Designing a minibinder against 6-carboxy-5,6,7,8-tetrahydropterin synthase

The surface this binder covers is the first strand of 6-carboxy-5,6,7,8-tetrahydropterin synthase from Bdellovibrionales, together with parts of nearby strands and a helix. Every structure here is computed, and each gain or loss in binding reflects a prediction model's assessment of the interface rather than a measurement.

The target sequence: MNTLIELTDSFSAAHLYHQPKWDQAKNDQEFGRCHTPHGHGHNYRVEVLFQAPPSLQTLEQGESSPELKTHQEALHEETRRLDHEHLNFVIPEFKNIVPTTENIARVLMERLQARKLPWAPTRLRLYEMNDLWVEVLA

The starting binder, 85 residues long: MPIRVERVRRLSDNRAEVRLRLASGQTVDLEAEFEGDNFIVRLPKGIPEELRADLASILDELMVKVRLALDLLPDPDSEIVFPAQ

Here is the predicted structure of the unmutated complex.
Amino acid sequence: MNTLIELTDSFSAAHLYHQPKWDQAKNDQEFGRCHTPHGHGHNYRVEVLFQAPPSLQTLEQGESSPELKTHQEALHEETRRLDHEHLNFVIPEFKNIVPTTENIARVLMERLQARKLPWAPTRLRLYEMNDLWVEVLA
Amino acid sequence: MPIRVERVRRLSDNRAEVRLRLASGQTVDLEAEFEGDNFIVRLPKGIPEELRADLASILDELMVKVRLALDLLPDPDSEIVFPAQ
Repeated sequence: MNTLIELTDSFSAAHLYHQPKWDQAKNDQEFGRCHTPHGHGHNYRVEVLFQAPPSLQTLEQGESSPELKTHQEALHEETRRLDHEHLNFVIPEFKNIVPTTENIARVLMERLQARKLPWAPTRLRLYEMNDLWVEVLA
Repeated sequence: MPIRVERVRRLSDNRAEVRLRLASGQTVDLEAEFEGDNFIVRLPKGIPEELRADLASILDELMVKVRLALDLLPDPDSEIVFPAQ
């Protein structure tokens, strides 16, 4: 039995469904109604499941105990890097990758994994709207 | 007085609402869920620092009591209250 702790955060960001390597006609063909010339913003909500340590006794044996605060701060730092930004123009990963909800979720998961946290992120759900979300697995 | 599980209320076959009683006397309600081989603890916003610091210490009691309650409770919204000892 694995014990998972769900941590949540939110951020606001704008994006365009636009592949910069394609001309206008190709973008219109591939993205259709999702391709608007001005883009738009969303209030994203993220939920991440972190795998808690398998034994509390292991944590109490003089090892540095990972705190809930450490993991919440790590999640917050990653969402802060996206917050109030236009993803296409200012976020390095989205220079050549369309910031779809799925790609945003994948970038967030990859950044969390790169932190090598004591509680590994195992599942990330990113809500673009309450009824429109994607989920990525570690 | 350590943090303890005070009450478990059944939400579904695998989900429960749990009330924790903190040493301060404050209560916190959270949701817990069994999903396959996973036990998921879903924290509310703004949990007290006391719980934030001590959450790890309650995880085993939480899992055991939620499992017990879901096995024993027949219907949604029924509950078990665990007395202080």

The binder's fourth strand pairs with that target strand, Phe39 and Val41 making backbone hydrogen bonds to the target's Asn2, Leu4 and Glu6. Binder Leu43, in the following loop, joins Leu55 and Leu59 of the first helix around target Ile5. Salt bridges link binder Glu35 to target Arg123 and binder Arg42 to target Glu6. Each design changes the incumbent, the best binder so far, and is compared with it.

What does Leu59→Phe + Asp60→Glu do in the first helix? Predicted affinity falls, so the starting binder stays. Phe59 keeps leucine's contacts with target Thr3 and Ile5 and reaches Ala52, but binder Leu55 leaves Ile5, and position 60 loses a faint touch on target Leu56. The larger ring may disturb the neighbouring packing.

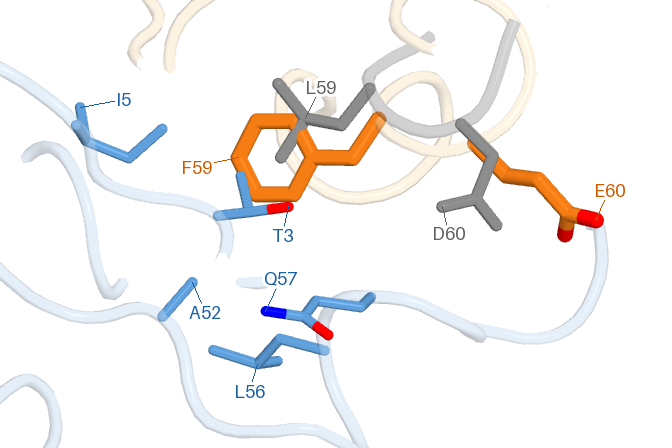
Leu59→Phe + Asp60→Glu, with old side chains in gray, new ones in orange, and target Thr3, Ile5, Ala52 and Leu56 in blue. Each close-up shows one of several predicted models, with close polar atoms joined by dashes; the discussion ignores those that don't recur across predictions.

How about Asn38→Leu + Ile40→Leu + Leu55→Asp, spanning the fourth strand and first helix? The modelled interface deteriorates sharply. In the incumbent, Asn38 hydrogen-bonds to target Asn2, Ile40 rests on target Leu4 and Leu49, and Leu55 covers target Ile5 and Leu68. The new design cannot be placed reliably. Putting a charge against a hydrophobic patch is a plausible cause, though the strand changes may contribute.

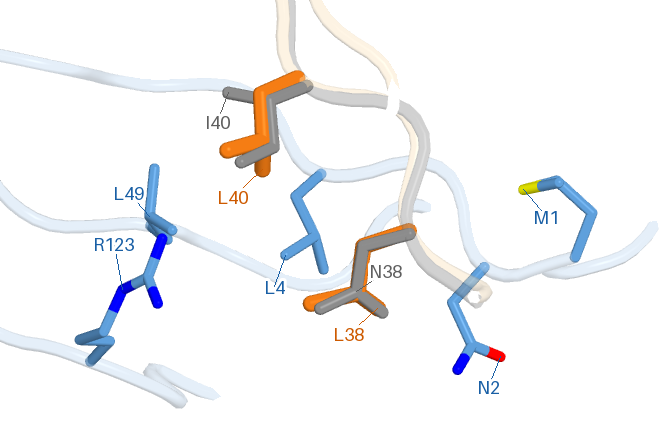
Asn38→Leu + Ile40→Leu, overlaid on the incumbent's pose near target Asn2, Leu4 and Leu49.

What follows from Phe39→Ala + Leu43→Asp + Ser57→Ile, in strand, loop and helix respectively? The modelled interaction gets much weaker. Ala39 preserves the backbone pairing but no longer reaches target Thr3, while Asp43 trades leucine's packing on target Ile5 and Leu68 for hydrogen bonds to Glu6 and Thr8. The binder shifts, and Ile57 meets target Ser55. The new contacts apparently cannot replace the lost packing.

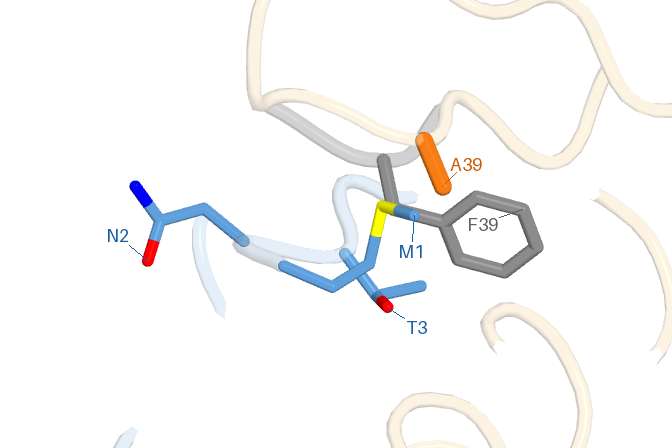
Phe39→Ala beside target Met1, Asn2 and Thr3.

Where does Phe34→Tyr + Arg42→Lys + Leu59→Met take us? Predicted affinity drops. Tyr34, on the third strand, still touches target Met1, but Lys42 lacks arginine's salt bridge to target Glu6, and neither Met59 nor binder Leu55 now covers target Ile5. A new bridge from binder Lys45 to target Asp9 seems insufficient compensation. Similar chemistry does not guarantee the same contacts.

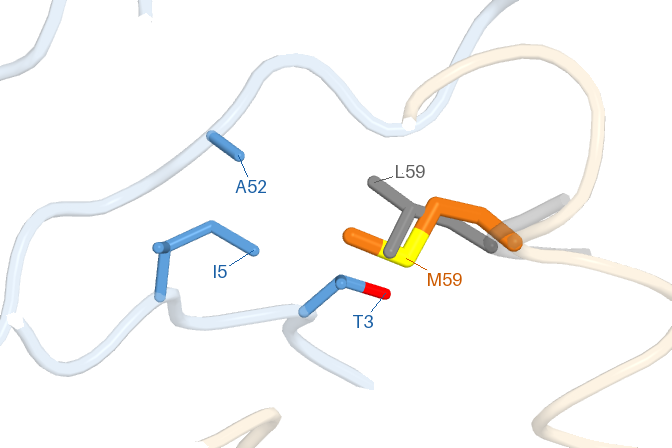
Leu59→Met with target Thr3, Ile5 and Ala52.

What would you expect of Phe39→Gln + Lys45→Glu? The pair is predicted to be very harmful. Gln39 retains the ring's partners and adds a hydrogen bond to target Thr3, while loop position 45 only grazes target Thr8 either way. However, binder Leu59 and Met63 lose target Thr3 and Met1 respectively, suggesting that the ring helps seat the helix.

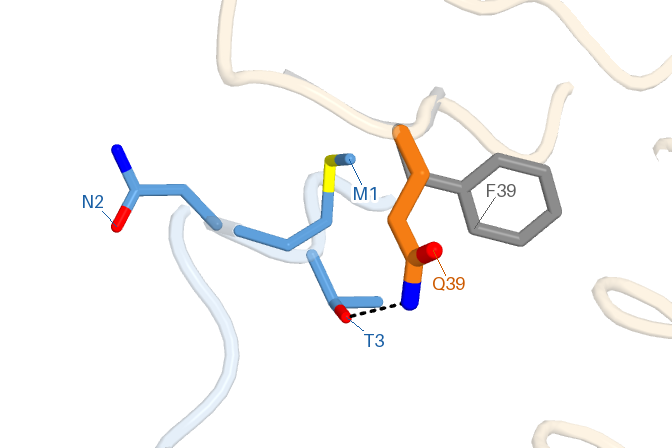
Phe39→Gln next to target Met1, Asn2 and Thr3.

And Phe39→Leu + Asp60→Ile? The modelled interaction gets weaker, though less drastically. Leu39 holds its backbone bonds but gives up packing on target Met1 and Thr3, and Ile60 finds no lasting partner. Binder Phe34 also leaves target Met1, and binder Asp37 loses its backbone bond to target Asn2. Hydrophobicity alone seems inadequate at position 39.

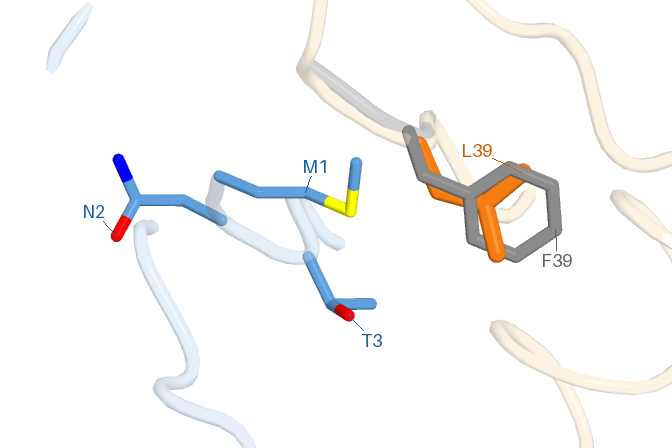
Phe39→Leu alongside target Met1, Asn2 and Thr3.

How does the first helix respond to Leu55→Phe + Ala56→Pro? Predicted affinity rises, and this design becomes the incumbent. Phe55 keeps target Ile5 and Leu68 covered, while Pro56 settles against target Leu56, which alanine only brushes. Binder Leu43 gains a backbone bond to target Glu6, extending the strand pairing. Proline often disrupts helices but may suit this early turn; either change could supply the benefit.

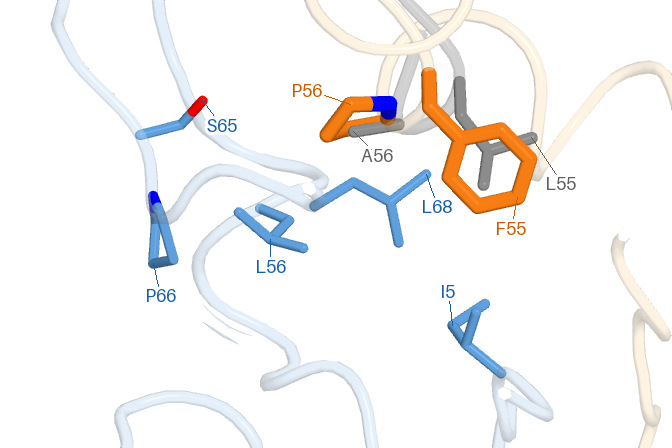
Leu55→Phe + Ala56→Pro among target Ile5, Leu56, Ser65 and Leu68.

What comes of Lys45→Glu + Glu61→Asp + Val81→Thr? The changes are predicted to be harmless but bring no gain, so they are not kept. Position 45 remains at the fringe near target Thr8, and neither helix position 61 nor fifth-strand position 81 engages the target steadily, before or after. Binder Leu59 slips off target Ile5 without evident cost.

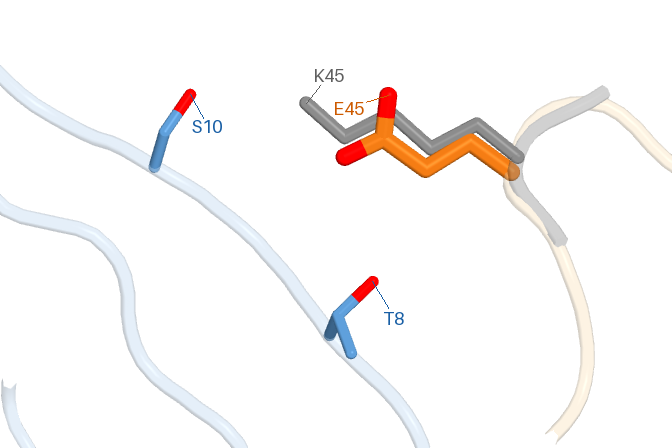
Lys45→Glu near target Thr8 and Ser10.

What, then, of Phe39→Ala + Lys45→Glu? Predicted affinity falls steeply. Since the previous design tolerates Glu45, the evidence points to Ala39. It still touches target Met1 and makes both backbone bonds, but binder Met63 loses target Met1. These modest differences hardly explain so large a fall; the ring probably supplies bulk that supports its neighbours.

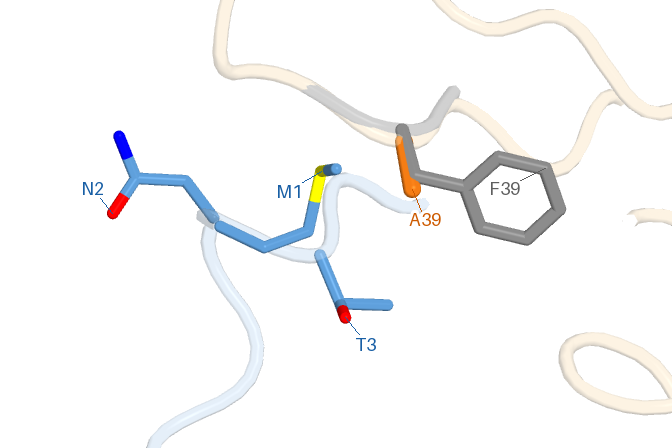
Phe39→Ala shown with target Met1, Asn2 and Thr3.

Which way does Arg52→Glu + Asp60→Gly go, both in the first helix? The modelled interface improves, and both changes carry forward. Glu52 lies against target Leu68 and Lys69 just as arginine does, but a negative charge plausibly suits that lysine better. Gly60 gives up a hydrogen bond to target Gln57. Meanwhile, binder Pro2 and Ile3 reach target Gln61, and binder Ala53 forms a backbone bond with target Ser65, drawing a target loop into the interface.

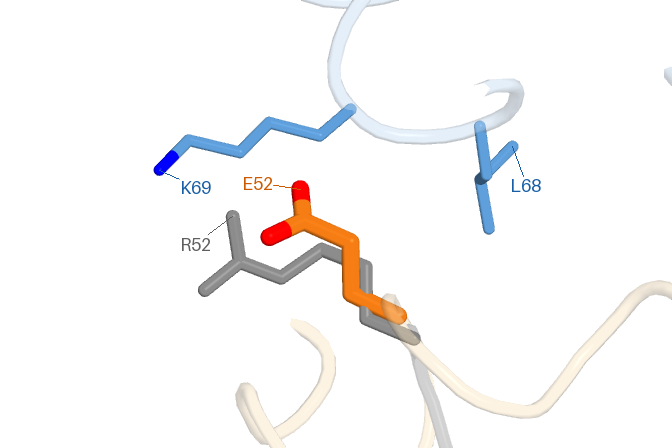
Arg52→Glu beside target Leu68 and Lys69.

What is the effect of Asp37→Glu + Ala53→Ser? Predicted affinity holds about level, and the incumbent stays. Loop position 37 still bonds to target Asn2, and helix position 53 to target Ser65. Both bonds run from backbone to backbone, which probably explains why these modest side-chain swaps matter little.

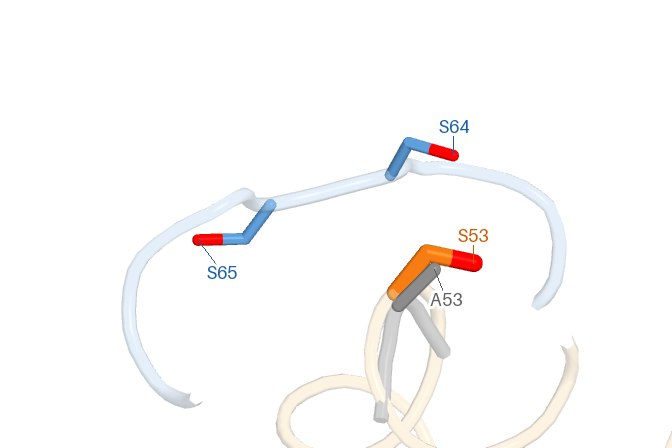
Ala53→Ser with target Ser64 and Ser65.

How does Arg42→Thr + Glu61→Lys fare? The modelled interaction becomes far weaker. Thr42 offers target Glu6 a hydrogen bond in place of a salt bridge. Lys61 loses glutamate's hydrogen bond to target Gln61, and binder Pro2 and Ile3 release that residue too. Both designs replacing Arg42 lose its bridge and do worse, which suggests that it matters, although neither tests it alone.

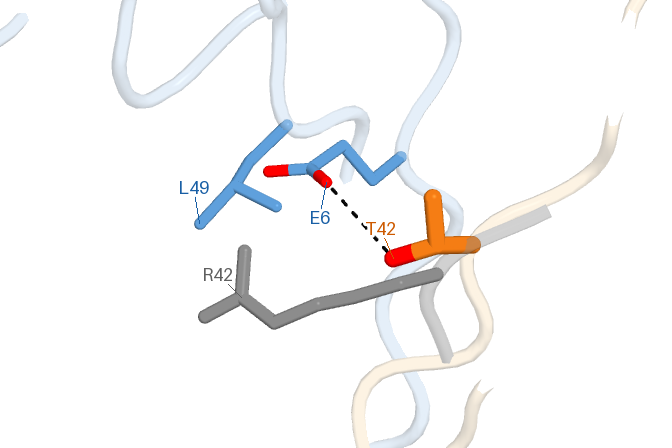
Arg42→Thr near target Glu6 and Leu49.

What happens with Asn38→Tyr + Asp54→Gly? The modelled interface is about as good as before, and neither change is adopted. Tyr38 leans on target Asn2 instead of hydrogen-bonding to it, while Gly54, in the helix, forfeits a hydrogen bond to target Ser64. Gains elsewhere, including binder Leu43 on target Leu7, may offset the losses.

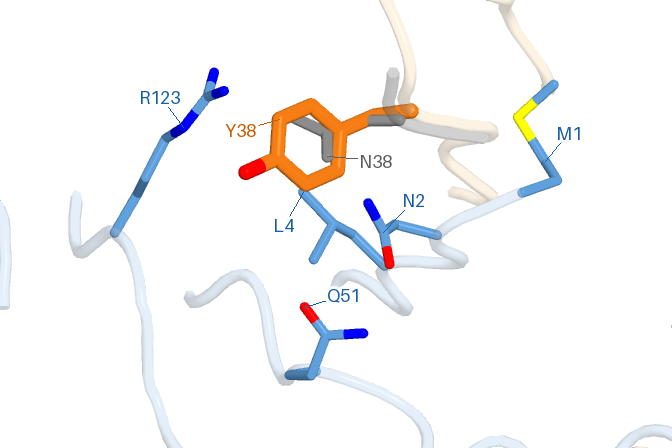
Asn38→Tyr among target Met1, Asn2 and Leu4.

What about two loop changes, Asp37→Tyr + Leu43→Lys? They are predicted to be severely harmful. No dependable bound arrangement emerges, so we can reason only from the incumbent, where Asp37 holds target Asn2 through its backbone and Leu43 nestles against target Ile5 and Leu68. Designs with either charge at position 43 now fare badly, consistent with a need for a nonpolar side chain, though Tyr37 may share the blame.

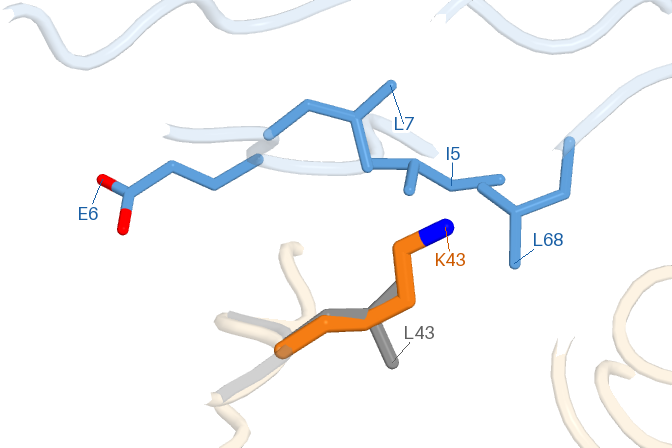
Leu43→Lys, superimposed on the incumbent's pose beside target Ile5, Glu6, Leu7 and Leu68.

How would you judge Ile3→Tyr + Val41→Ile + Leu59→Lys? Predicted affinity declines. Ile41 preserves the strand pairing and adds contact with target Ile5, but Lys59 abandons target Thr3 and Ile5, keeping only Leu56. Tyr3, on the first strand, loses the bond to target Gln61, and bonds to target Ser64 and Ser65 also vanish. Poorer packing and a looser hold on the loop may both count.

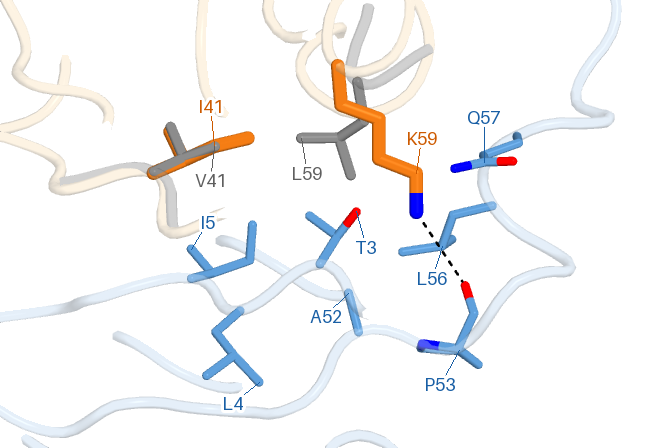
Val41→Ile + Leu59→Lys with target Thr3, Leu4, Ile5 and Leu56.

What does Asp37→Glu + Asp54→Tyr + Glu61→Asp produce? The modelled interaction gets stronger, and all three changes are kept. Tyr54 exchanges a hydrogen bond to target Ser64 for packing along Gly62, Glu63 and Ser64. Asp61 touches target Gln61 without the former hydrogen bond, and Glu37 keeps its backbone bond to target Asn2. Glu37 and Asp61 each appear in earlier neutral designs, so the ring lying along the loop is the likeliest contributor, though it is never tested alone.

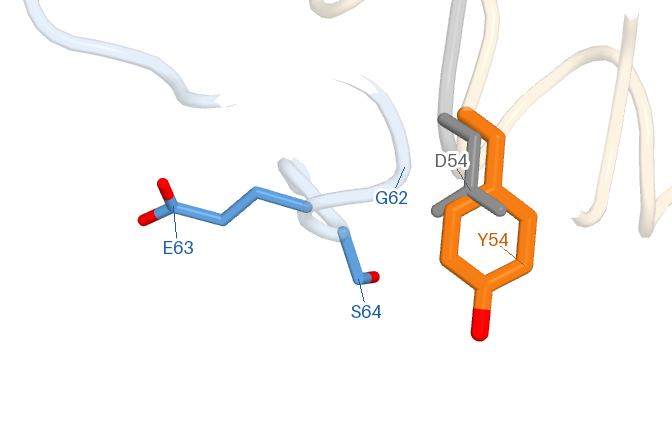
Asp54→Tyr beside target Gly62, Glu63 and Ser64.

That design is the best overall, with a modelled interface far better than the starting one. It carries Asp37→Glu + Arg52→Glu + Asp54→Tyr + Leu55→Phe + Ala56→Pro + Asp60→Gly + Glu61→Asp.

Its sequence: MPIRVERVRRLSDNRAEVRLRLASGQTVDLEAEFEGENFIVRLPKGIPEELEAYFPSILGDLMVKVRLALDLLPDPDSEIVFPAQ

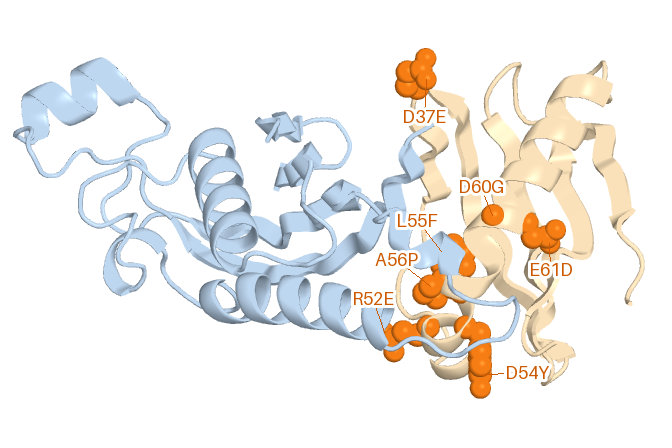
The final complex, with the target pale blue, the binder pale orange and side chains that differ from the start as orange spheres.

So what does this target want from a binder? The predictions favor a strand paired with target Asn2, Leu4 and Glu6, carrying an aromatic Phe39 against target Met1 and probably Arg42 opposite target Glu6. They favor hydrophobic side chains at binder positions 43, 55 and 59, around target Ile5 and Leu68. The gains come with changes in the first helix: compact Pro56 against target Leu56, acidic Glu52 beside target Lys69 and aromatic Tyr54 along the target loop, each introduced with other changes.

Binder positions 38, 45 and 53 appear to allow some variation. The predictions discourage shrinking Phe39 or making it polar, placing charge at 43, 55 or 59, and surrendering the Arg42 salt bridge. Even phenylalanine and methionine at 59 occur only in designs predicted to bind more weakly, so leucine remains the best-supported choice there.